# Reading a minibinder's interface with a DUF4919 protein

The starting design is a 70-residue helical minibinder, set against a DUF4919 domain-containing protein from Chloroflexota.

Target: MLPSAPNRSSIRSVGLSLKRRNFLDEDKHVDYEQLLACALNDLTQVDFTALREAYTRTPHYDPYRSGAIDEQLIALTHAQDWAGAAVLCERLLAADYLHAPLHLVIAYIYQELEDEARATWHLRFARGLIHSLLSSGDGRSPESAFKVITLREEYELLRALSLESLGQRLIAHNERYYDVLSVQDANGAQGEIFFDVTAIIKHARGDSE

Starting binder: MKEEKKKANKAFNKIYKKGVKNNLTGSEVFKALLKTAKESLSLEVIIFLLYILLKEDYDPKLRKIKKRLK

This is the structural model for those sequences.
């Protein structure tokens, strides 16, 4: 009467997809849905880097998804319709859960609704995503580039560092790909930051991973 | 854009300094920042201020990156 977990007889009946390599692949790769469910249960034990990497292995991975905040969400917050903004932002997050700016926006919304627990929770989730990105490198060179899985993460990192983009160029180095962003701080000081965009480029070419 | 970010930084520094002086928690500073921001600042600037609030965990790395800028 139980819904069966995957078993060997089910695997055999599907034929060639049941080779030994397939079994090892399942053992090697923790499912994004499982990692996300664990994160929703307890943020203190979350490996946000593993979560971001697992997203790249989903069929819905979209490295070019827009980072722009939904215009209707902006209008609702401007009108101070916090309950309506919360409903919309929850729906947007359900489709785009690793979007750190949306977690910051809904933290703001929940603060206005005086729901401190939810506001704090989302702030911690956004912090975890940003920390994973910042800890991936130091951006000095291709060898220590920040590792990004979506194009918008470059700009999320610049916001976290209070930097503005002046332009970018794409380079190839040792079979990897890098965006080199020219950046400026509030005082006009300028420099360059390296982002490893290999996962993004390989996805665009169909070469995955 | 630049002027709005400048105003936001100024407001943040004022609120943060007051928070340290009064031993406010991060949550209390966050609330104070949002109350100050919502009357005069756009959602994008509020998001920018929230990123600045998170920077406390990243200060050493931010300092290293800023030392490379000219």

Binder helix 3 lies across a largely hydrophobic surface that includes the target's Leu104, Val105 and Ile130. Helix 2 sits beside the target's Tyr108, Gln111 and Glu112, while helix 4 and the tail reach toward its Phe146 and Leu161. All structures and binding effects here are estimated by modeling, and none has been tested experimentally.

Each mutant is built on, and compared with, the best design so far, called the working design. Swaps are always in the binder, and residues numbered above 70 always belong to the target.

## The central helix and its neighbors

Q: Is p.Tyr51Met a gain-of-affinity substitution?

A: Yes, predicted affinity improves greatly. The binder's Tyr51 rests on the target's Leu104, Ile130, Arg159 and Ala160. Methionine keeps these partners and adds Ala100, Pro101 and Glu156. The binder shifts, bringing its Ile47 onto Pro101 and its Leu54 onto Leu104. A flexible, nonpolar chain probably fits here better than a rigid ring. This mutant becomes the working design.

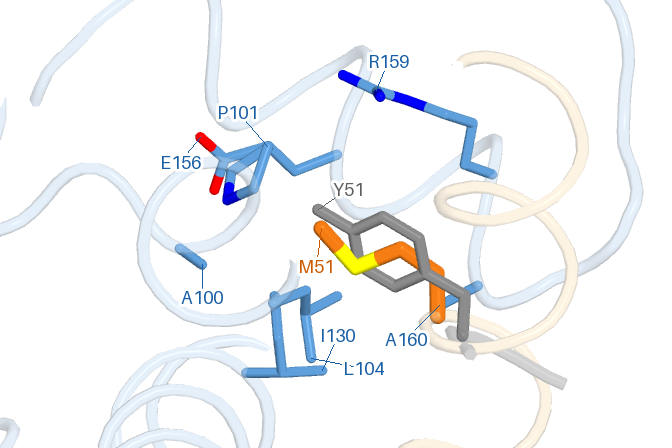
The p.Tyr51Met swap, old side chain gray and new one orange, with target residues including Pro101, Leu104 and Ile130 in blue. Throughout, dashed lines are the polar contacts of just the one model drawn; some don't hold up in repeat predictions, and the text doesn't count them.

Q: Does p.Lys55Arg do anything to binding at all?

A: Yes, it is predicted to weaken it sharply. Lysine lies against the target's Leu134, Ala160 and Leu161. Arginine hydrogen-bonds to Ser162 but leaves both leucines, and the pose moves. Its broad, charged tip seems ill suited to this greasy patch, and Lys55 stays.

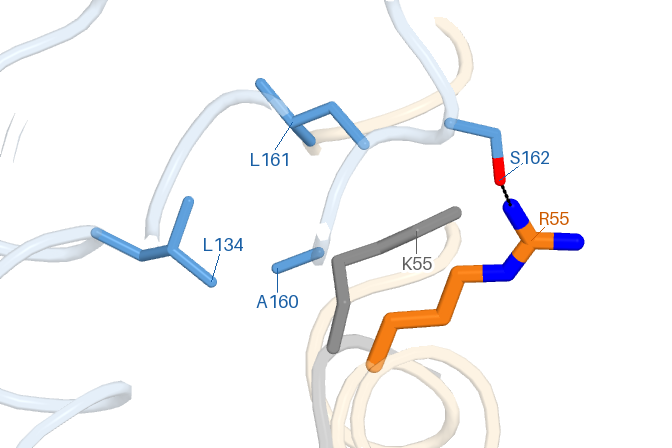
The p.Lys55Arg swap beside the target's Leu134, Ala160, Leu161 and Ser162.

Q: Were the binder to carry p.Leu34Tyr, how would it fare against the working design?

A: Likely far worse, by prediction. Tyrosine retains leucine's contacts with the target's Tyr108 and Gln111 and adds a hydrogen bond to Glu112. However, the binder shifts and its Lys38 loses the salt bridge to that same glutamate. The larger ring may crowd the site, so Leu34 remains.

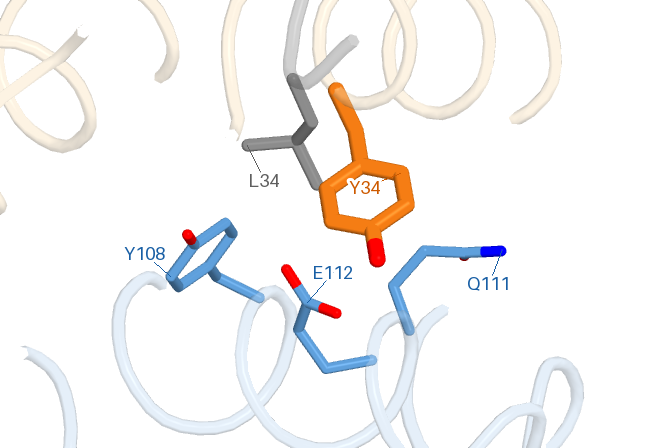
The p.Leu34Tyr swap with the target's Tyr108, Gln111 and Glu112.

Q: Do p.Leu43Gln, p.Leu50Phe and p.Arg68His together bring a gain in affinity?

A: No, the predicted result is far worse. Beforehand, the binder's Leu43 touches the target's Ile74, Val105 and Tyr108, Leu50 touches Leu104, and Arg68 sits near the like-charged Arg127. The mutant has no reliable modeled pose, so its contacts cannot explain the loss. Added polarity at 43 or bulk at 50 could be responsible. None is kept.

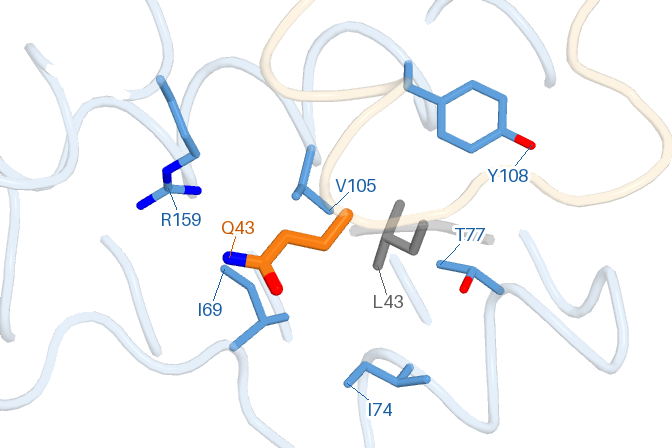
The p.Leu43Gln swap, overlaid on the earlier design's pose, near the target's Ile74, Val105 and Tyr108.

## Charged edges of the interface

Q: Do p.Phe30Trp, p.Phe48Asn and p.Asp57Glu affect binding at all?

A: Yes, they weaken it in the model. Tryptophan touches the target's Ala107, Gln111 and Leu123, just as phenylalanine does. Asn48 trades packing on Arg159 and Ser162 for a hydrogen bond to Arg159. Glu57 preserves the salt bridge to Arg127 but leaves His131. Lost packing may outweigh the polar gain, and the set is dropped.

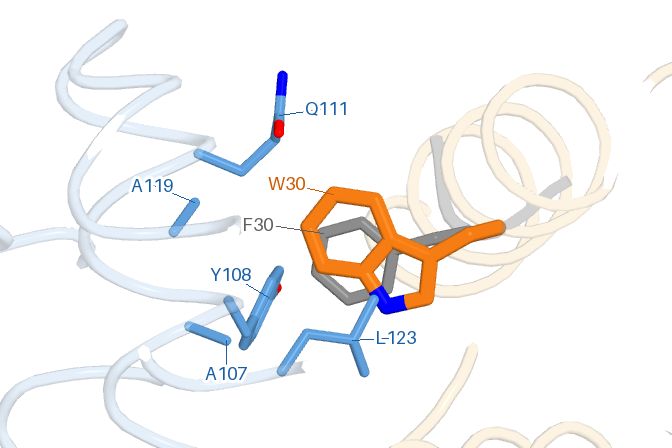
The p.Phe30Trp swap among the target's Ala107, Gln111 and Leu123.

Q: How would a binder carrying p.Lys38Thr, p.Arg68Lys and p.Leu69Arg fare?

A: It is expected to do worse than the working design. Threonine still touches the target's Tyr108 but is short and uncharged, forfeiting the Glu112 salt bridge. In the binder's tail, Lys68 finds no lasting partner, and Arg69 gives up leucine's contacts with Arg124 and Arg127. Either loss could matter, and the working design stands.

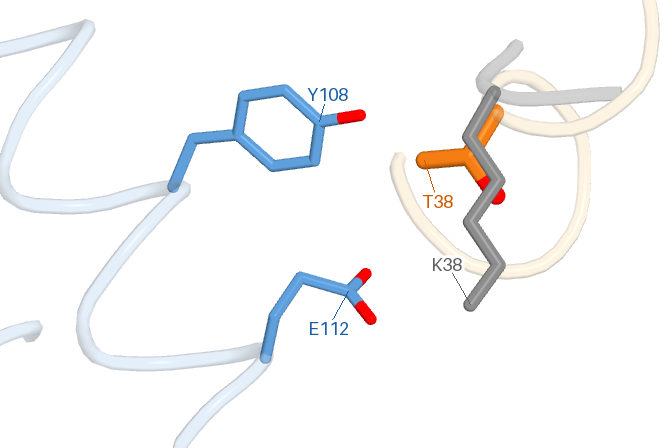
The p.Lys38Thr swap beside the target's Tyr108 and Glu112.

Q: Are p.Ser27Glu, p.Phe48Leu and p.Lys55Val a gain-of-affinity combination?

A: Yes, modeled affinity improves. Serine only grazes the target's Thr120, whereas glutamate packs against it and forms salt bridges with Arg124 and Arg127. Leu48 keeps Arg159 but releases Ser162, and Val55 keeps Leu134 and Ala160 but releases Leu161. The pose adjusts. Pairing charges at 27 and removing one from a hydrophobic patch at 55 may both help, though their effects cannot be separated. All three swaps enter the working design.

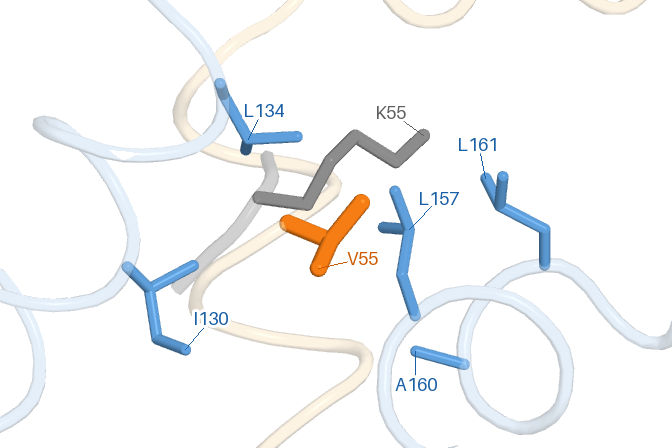
The p.Lys55Val swap near the target's Leu134, Ala160 and Leu161.

## Packing along helices 2, 3 and 4

Q: Do p.Phe30Asn, p.Leu50Lys and p.Ile65Met make any difference to binding?

A: Yes, predicted binding is much weaker. Asparagine loses phenylalanine's hold on the target's Ala107, Gln111 and Leu123. Lys50 hydrogen-bonds to Gln111 but places a charge beside Leu104. Met65 stays on Leu161 and exchanges Phe146 for Leu163 and Ile193. The binder shifts, breaking its salt bridges to Arg124 and Glu116. Polar groups in the hydrophobic center are a plausible cause, and the mutant is discarded.

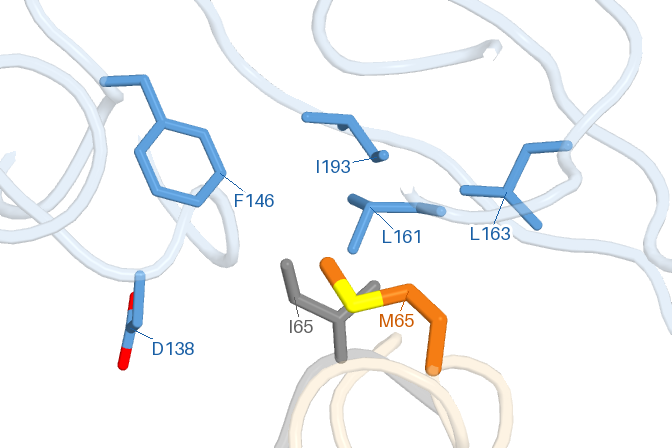
The p.Ile65Met swap with the target's Phe146, Leu161, Leu163 and Ile193.

Q: With p.Tyr58Met, p.Lys64Arg and p.Ile65Val, how would the binder compare?

A: It is predicted to be on par with the working design. Met58 keeps the target's His131, moving from Leu134 and Ser135 toward Arg127 and Ile130. Val65 touches Ile193 in place of Phe146 and Leu161, and position 64 has no stable partner either way. The exchanges may roughly cancel, and none is adopted.

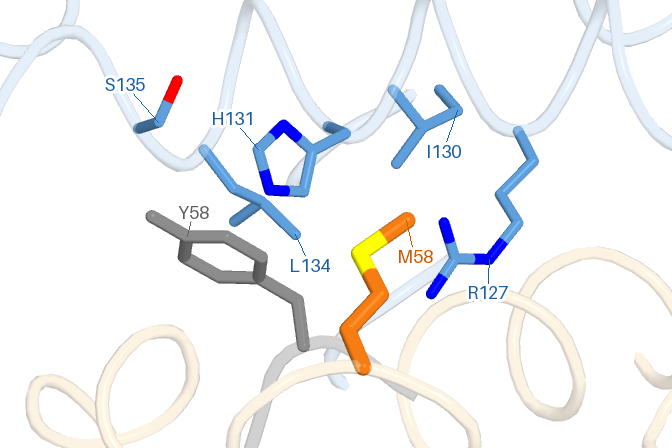
The p.Tyr58Met swap beside the target's Arg127, Ile130, His131 and Leu134.

Q: Is affinity gained with p.Glu27Asp, p.Lys31Ile and p.Leu54Ile?

A: No, computed affinity falls. Aspartate maintains the salt bridges to the target's Arg124 and Arg127. Ile31 packs on Glu116 and Leu123 but cannot replace lysine's charge pairing with Glu116, although the binder's Lys35 takes that up. Ile54 loses Ala126 and the backbone hydrogen bond to His131, while the binder's Phe30 slips off Ala107 and Gln111. Poorer central packing may explain the decline, and the swaps are left behind.

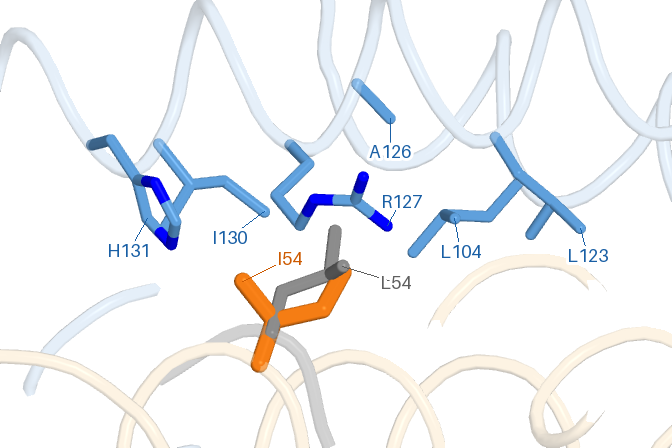
The p.Leu54Ile swap among the target's Leu104, Ala126, Arg127, Ile130 and His131.

Q: Do p.Gly26Pro, p.Leu34Ile and p.Lys66Tyr do anything to binding?

A: Yes, they are predicted to strengthen it. Pro26, like glycine, only brushes the target, and Ile34 keeps leucine's partners, Tyr108 and Gln111. Lys66 has no lasting contact, but tyrosine settles on the target's Phe146, Leu161, Leu163 and Ile193 and hydrogen-bonds to the Asp138 backbone. The binder's Ile65 leaves Phe146, and its Arg63 engages Ala160, Leu161 and Ser162. A ring with a polar tip suits such a site, so Tyr66 is the likeliest contributor, though it is not tested alone. This mutant becomes the working design.

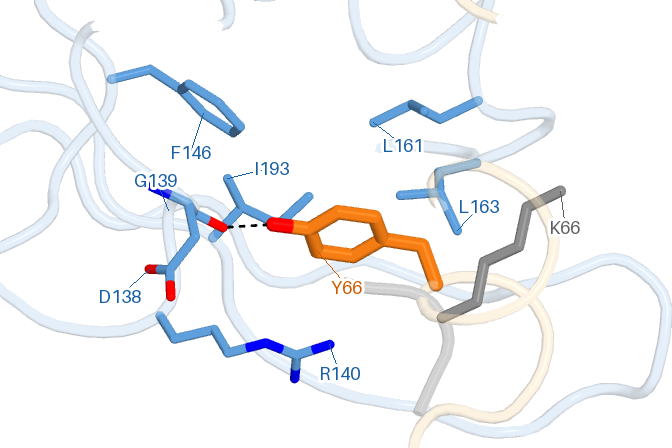
The p.Lys66Tyr swap with the target's Asp138, Phe146, Leu161, Leu163 and Ile193.

## The flanks of the binding surface

Q: Were the binder to carry p.Leu43Phe, p.Ile47Ser and p.Lys67Arg, how would it fare?

A: Likely worse, according to the model. Phe43 adds the target's Thr77 and Val105 to leucine's contacts, but small, polar Ser47 largely abandons isoleucine's packing on Pro101, Leu104 and Val105. Position 67 stays peripheral. Uncovering that hydrophobic surface probably costs more than the ring recovers, and the working design is unchanged.

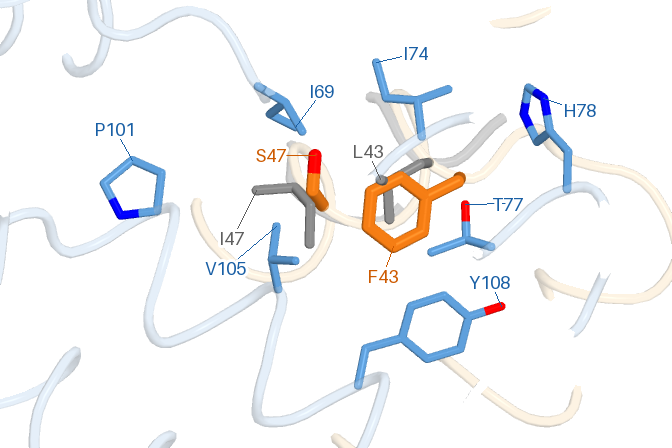
The p.Leu43Phe and p.Ile47Ser swaps near the target's Ile74, Thr77, Pro101 and Val105.

Q: Are p.Lys5Tyr, p.Ser40Lys and p.Lys67Arg gain-of-affinity substitutions?

A: No, predicted affinity is essentially unchanged. Tyr5 gains a hydrogen bond to the target's Ser162, position 40 remains unengaged, and Arg67, like lysine, merely skims Asp185. These outlying changes seem to bury too little surface to matter, and they are not retained.

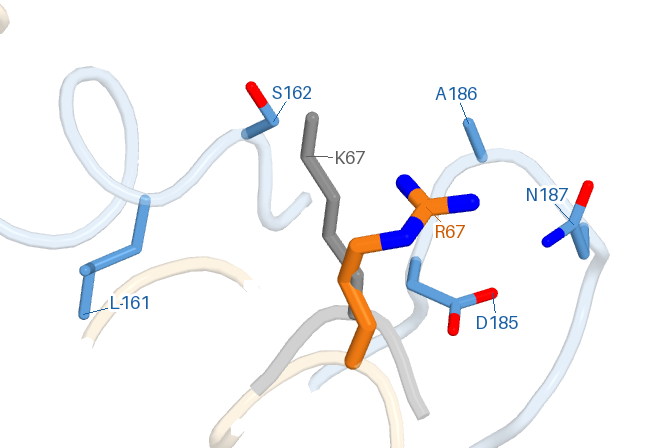
The p.Lys67Arg swap near the target's Ser162 and Asp185.

Q: Does binding respond to p.Lys31Ile, p.Tyr58Lys and p.Leu69Tyr?

A: Yes, modeled binding weakens. Ile31 touches the target's Gln111 but loses the Glu116 salt bridge. Lys58 replaces a ring with a charged chain against His131 and Leu134, hydrogen-bonding to Ser135. The binder's Tyr69 keeps Gln190 and Gly191 and adds a backbone hydrogen bond with Glu192. The new bonds apparently fail to repay the changes at 31 and 58, so the set is dropped.

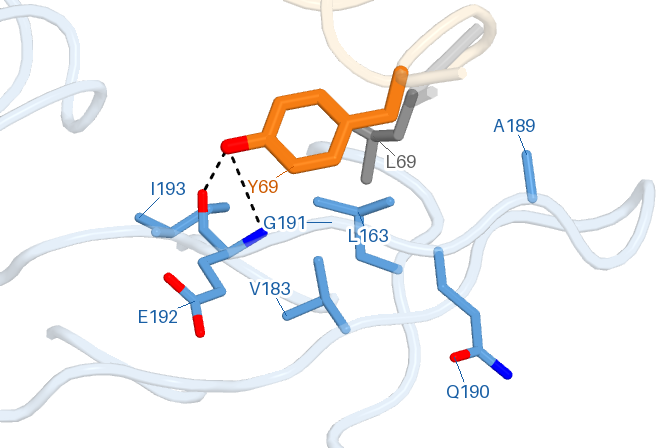
The p.Leu69Tyr swap beside the target's Gln190, Gly191 and Glu192.

Q: How would the binder do with p.Leu43Trp, p.Glu44Trp and p.Ile65Asp?

A: Worse than the working design, by prediction. Trp43 adds contact with the target's Val105 and hydrogen bonds to Thr77 and His78. Trp44 surrenders the Arg159 salt bridge and hardly reaches His78, while position 65 only grazes Arg140 either way. The binder's Ile47 and Met51 both leave Pro101, suggesting that the bulky rings disturb helix 3. None is carried forward.

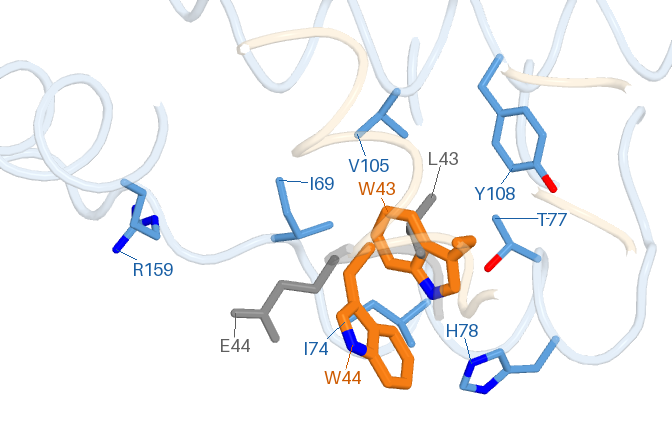
The p.Leu43Trp and p.Glu44Trp swaps near the target's Thr77, His78 and Arg159.

Q: Do p.Phe30Val, p.Lys38Tyr and p.Leu62Val raise affinity?

A: No, predicted affinity drops steeply. Val30 keeps the target's Leu123 but loses Ala107 and Gln111. Tyr38 lets go of Tyr108 and the Glu112 salt bridge. Val62 leaves Leu134 and scarcely meets Leu161. Each swap removes contacts, so the damage may be shared, and the mutant is set aside.

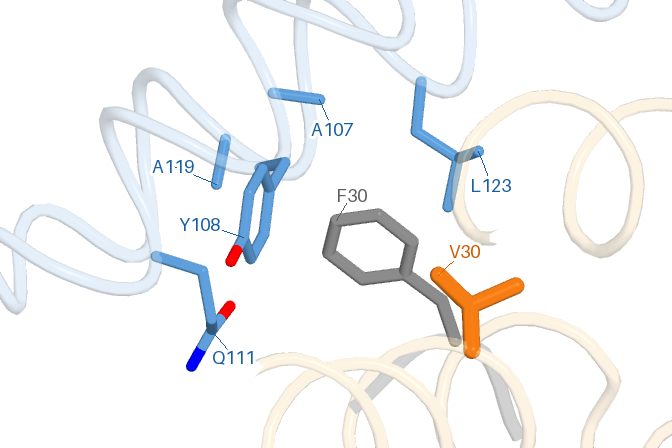
The p.Phe30Val swap among the target's Ala107, Gln111 and Leu123.

## What the target asks of a binder

The best design carries p.Gly26Pro, p.Ser27Glu, p.Leu34Ile, p.Phe48Leu, p.Tyr51Met, p.Lys55Val and p.Lys66Tyr. It is predicted to bind far better than the start, with a confidently modeled interface.

Final binder: MKEEKKKANKAFNKIYKKGVKNNLTPEEVFKALIKTAKESLSLEVIILLLMILLVEDYDPKLRKIYKRLK

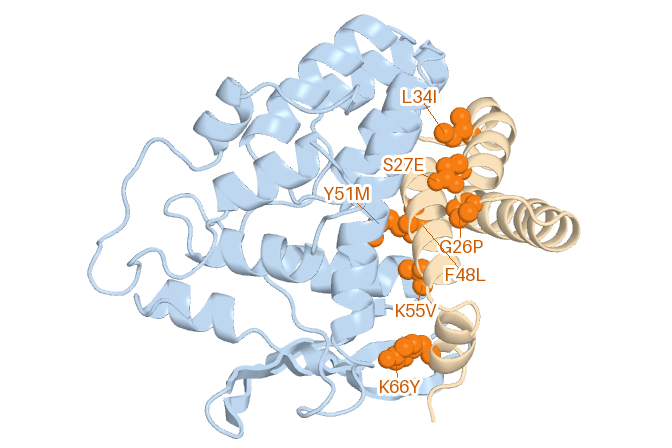
The final complex, target pale blue and binder pale orange, with side chains that differ from the start as orange spheres.

The predictions favor a nonpolar face on binder helix 3, with Leu43, Ile47, Leu50, Met51, Leu54 and Val55 covering the target's surface from Ile74 across Leu104 to Leu134. Flexible methionine at 51 has the clearest support, since it is tested alone. On one side, the binder's Phe30 and an aliphatic residue at 34 meet Ala107, Tyr108 and Gln111. On the other, its Leu62 and Tyr66 cover the patch around Leu161.

At the rim, the models favor complementary charges: binder Glu27 with target Arg124, Lys31 with Glu116, Lys38 with Glu112, and Glu44 with Arg159. They argue against tyrosine at 34 and arginine at 55 and, less firmly because those swaps come in groups, against polar residues in the center, large rings at 43 and smaller side chains at 30 or 62. An extra hydrogen bond seldom appears worth the loss of existing packing or a salt bridge.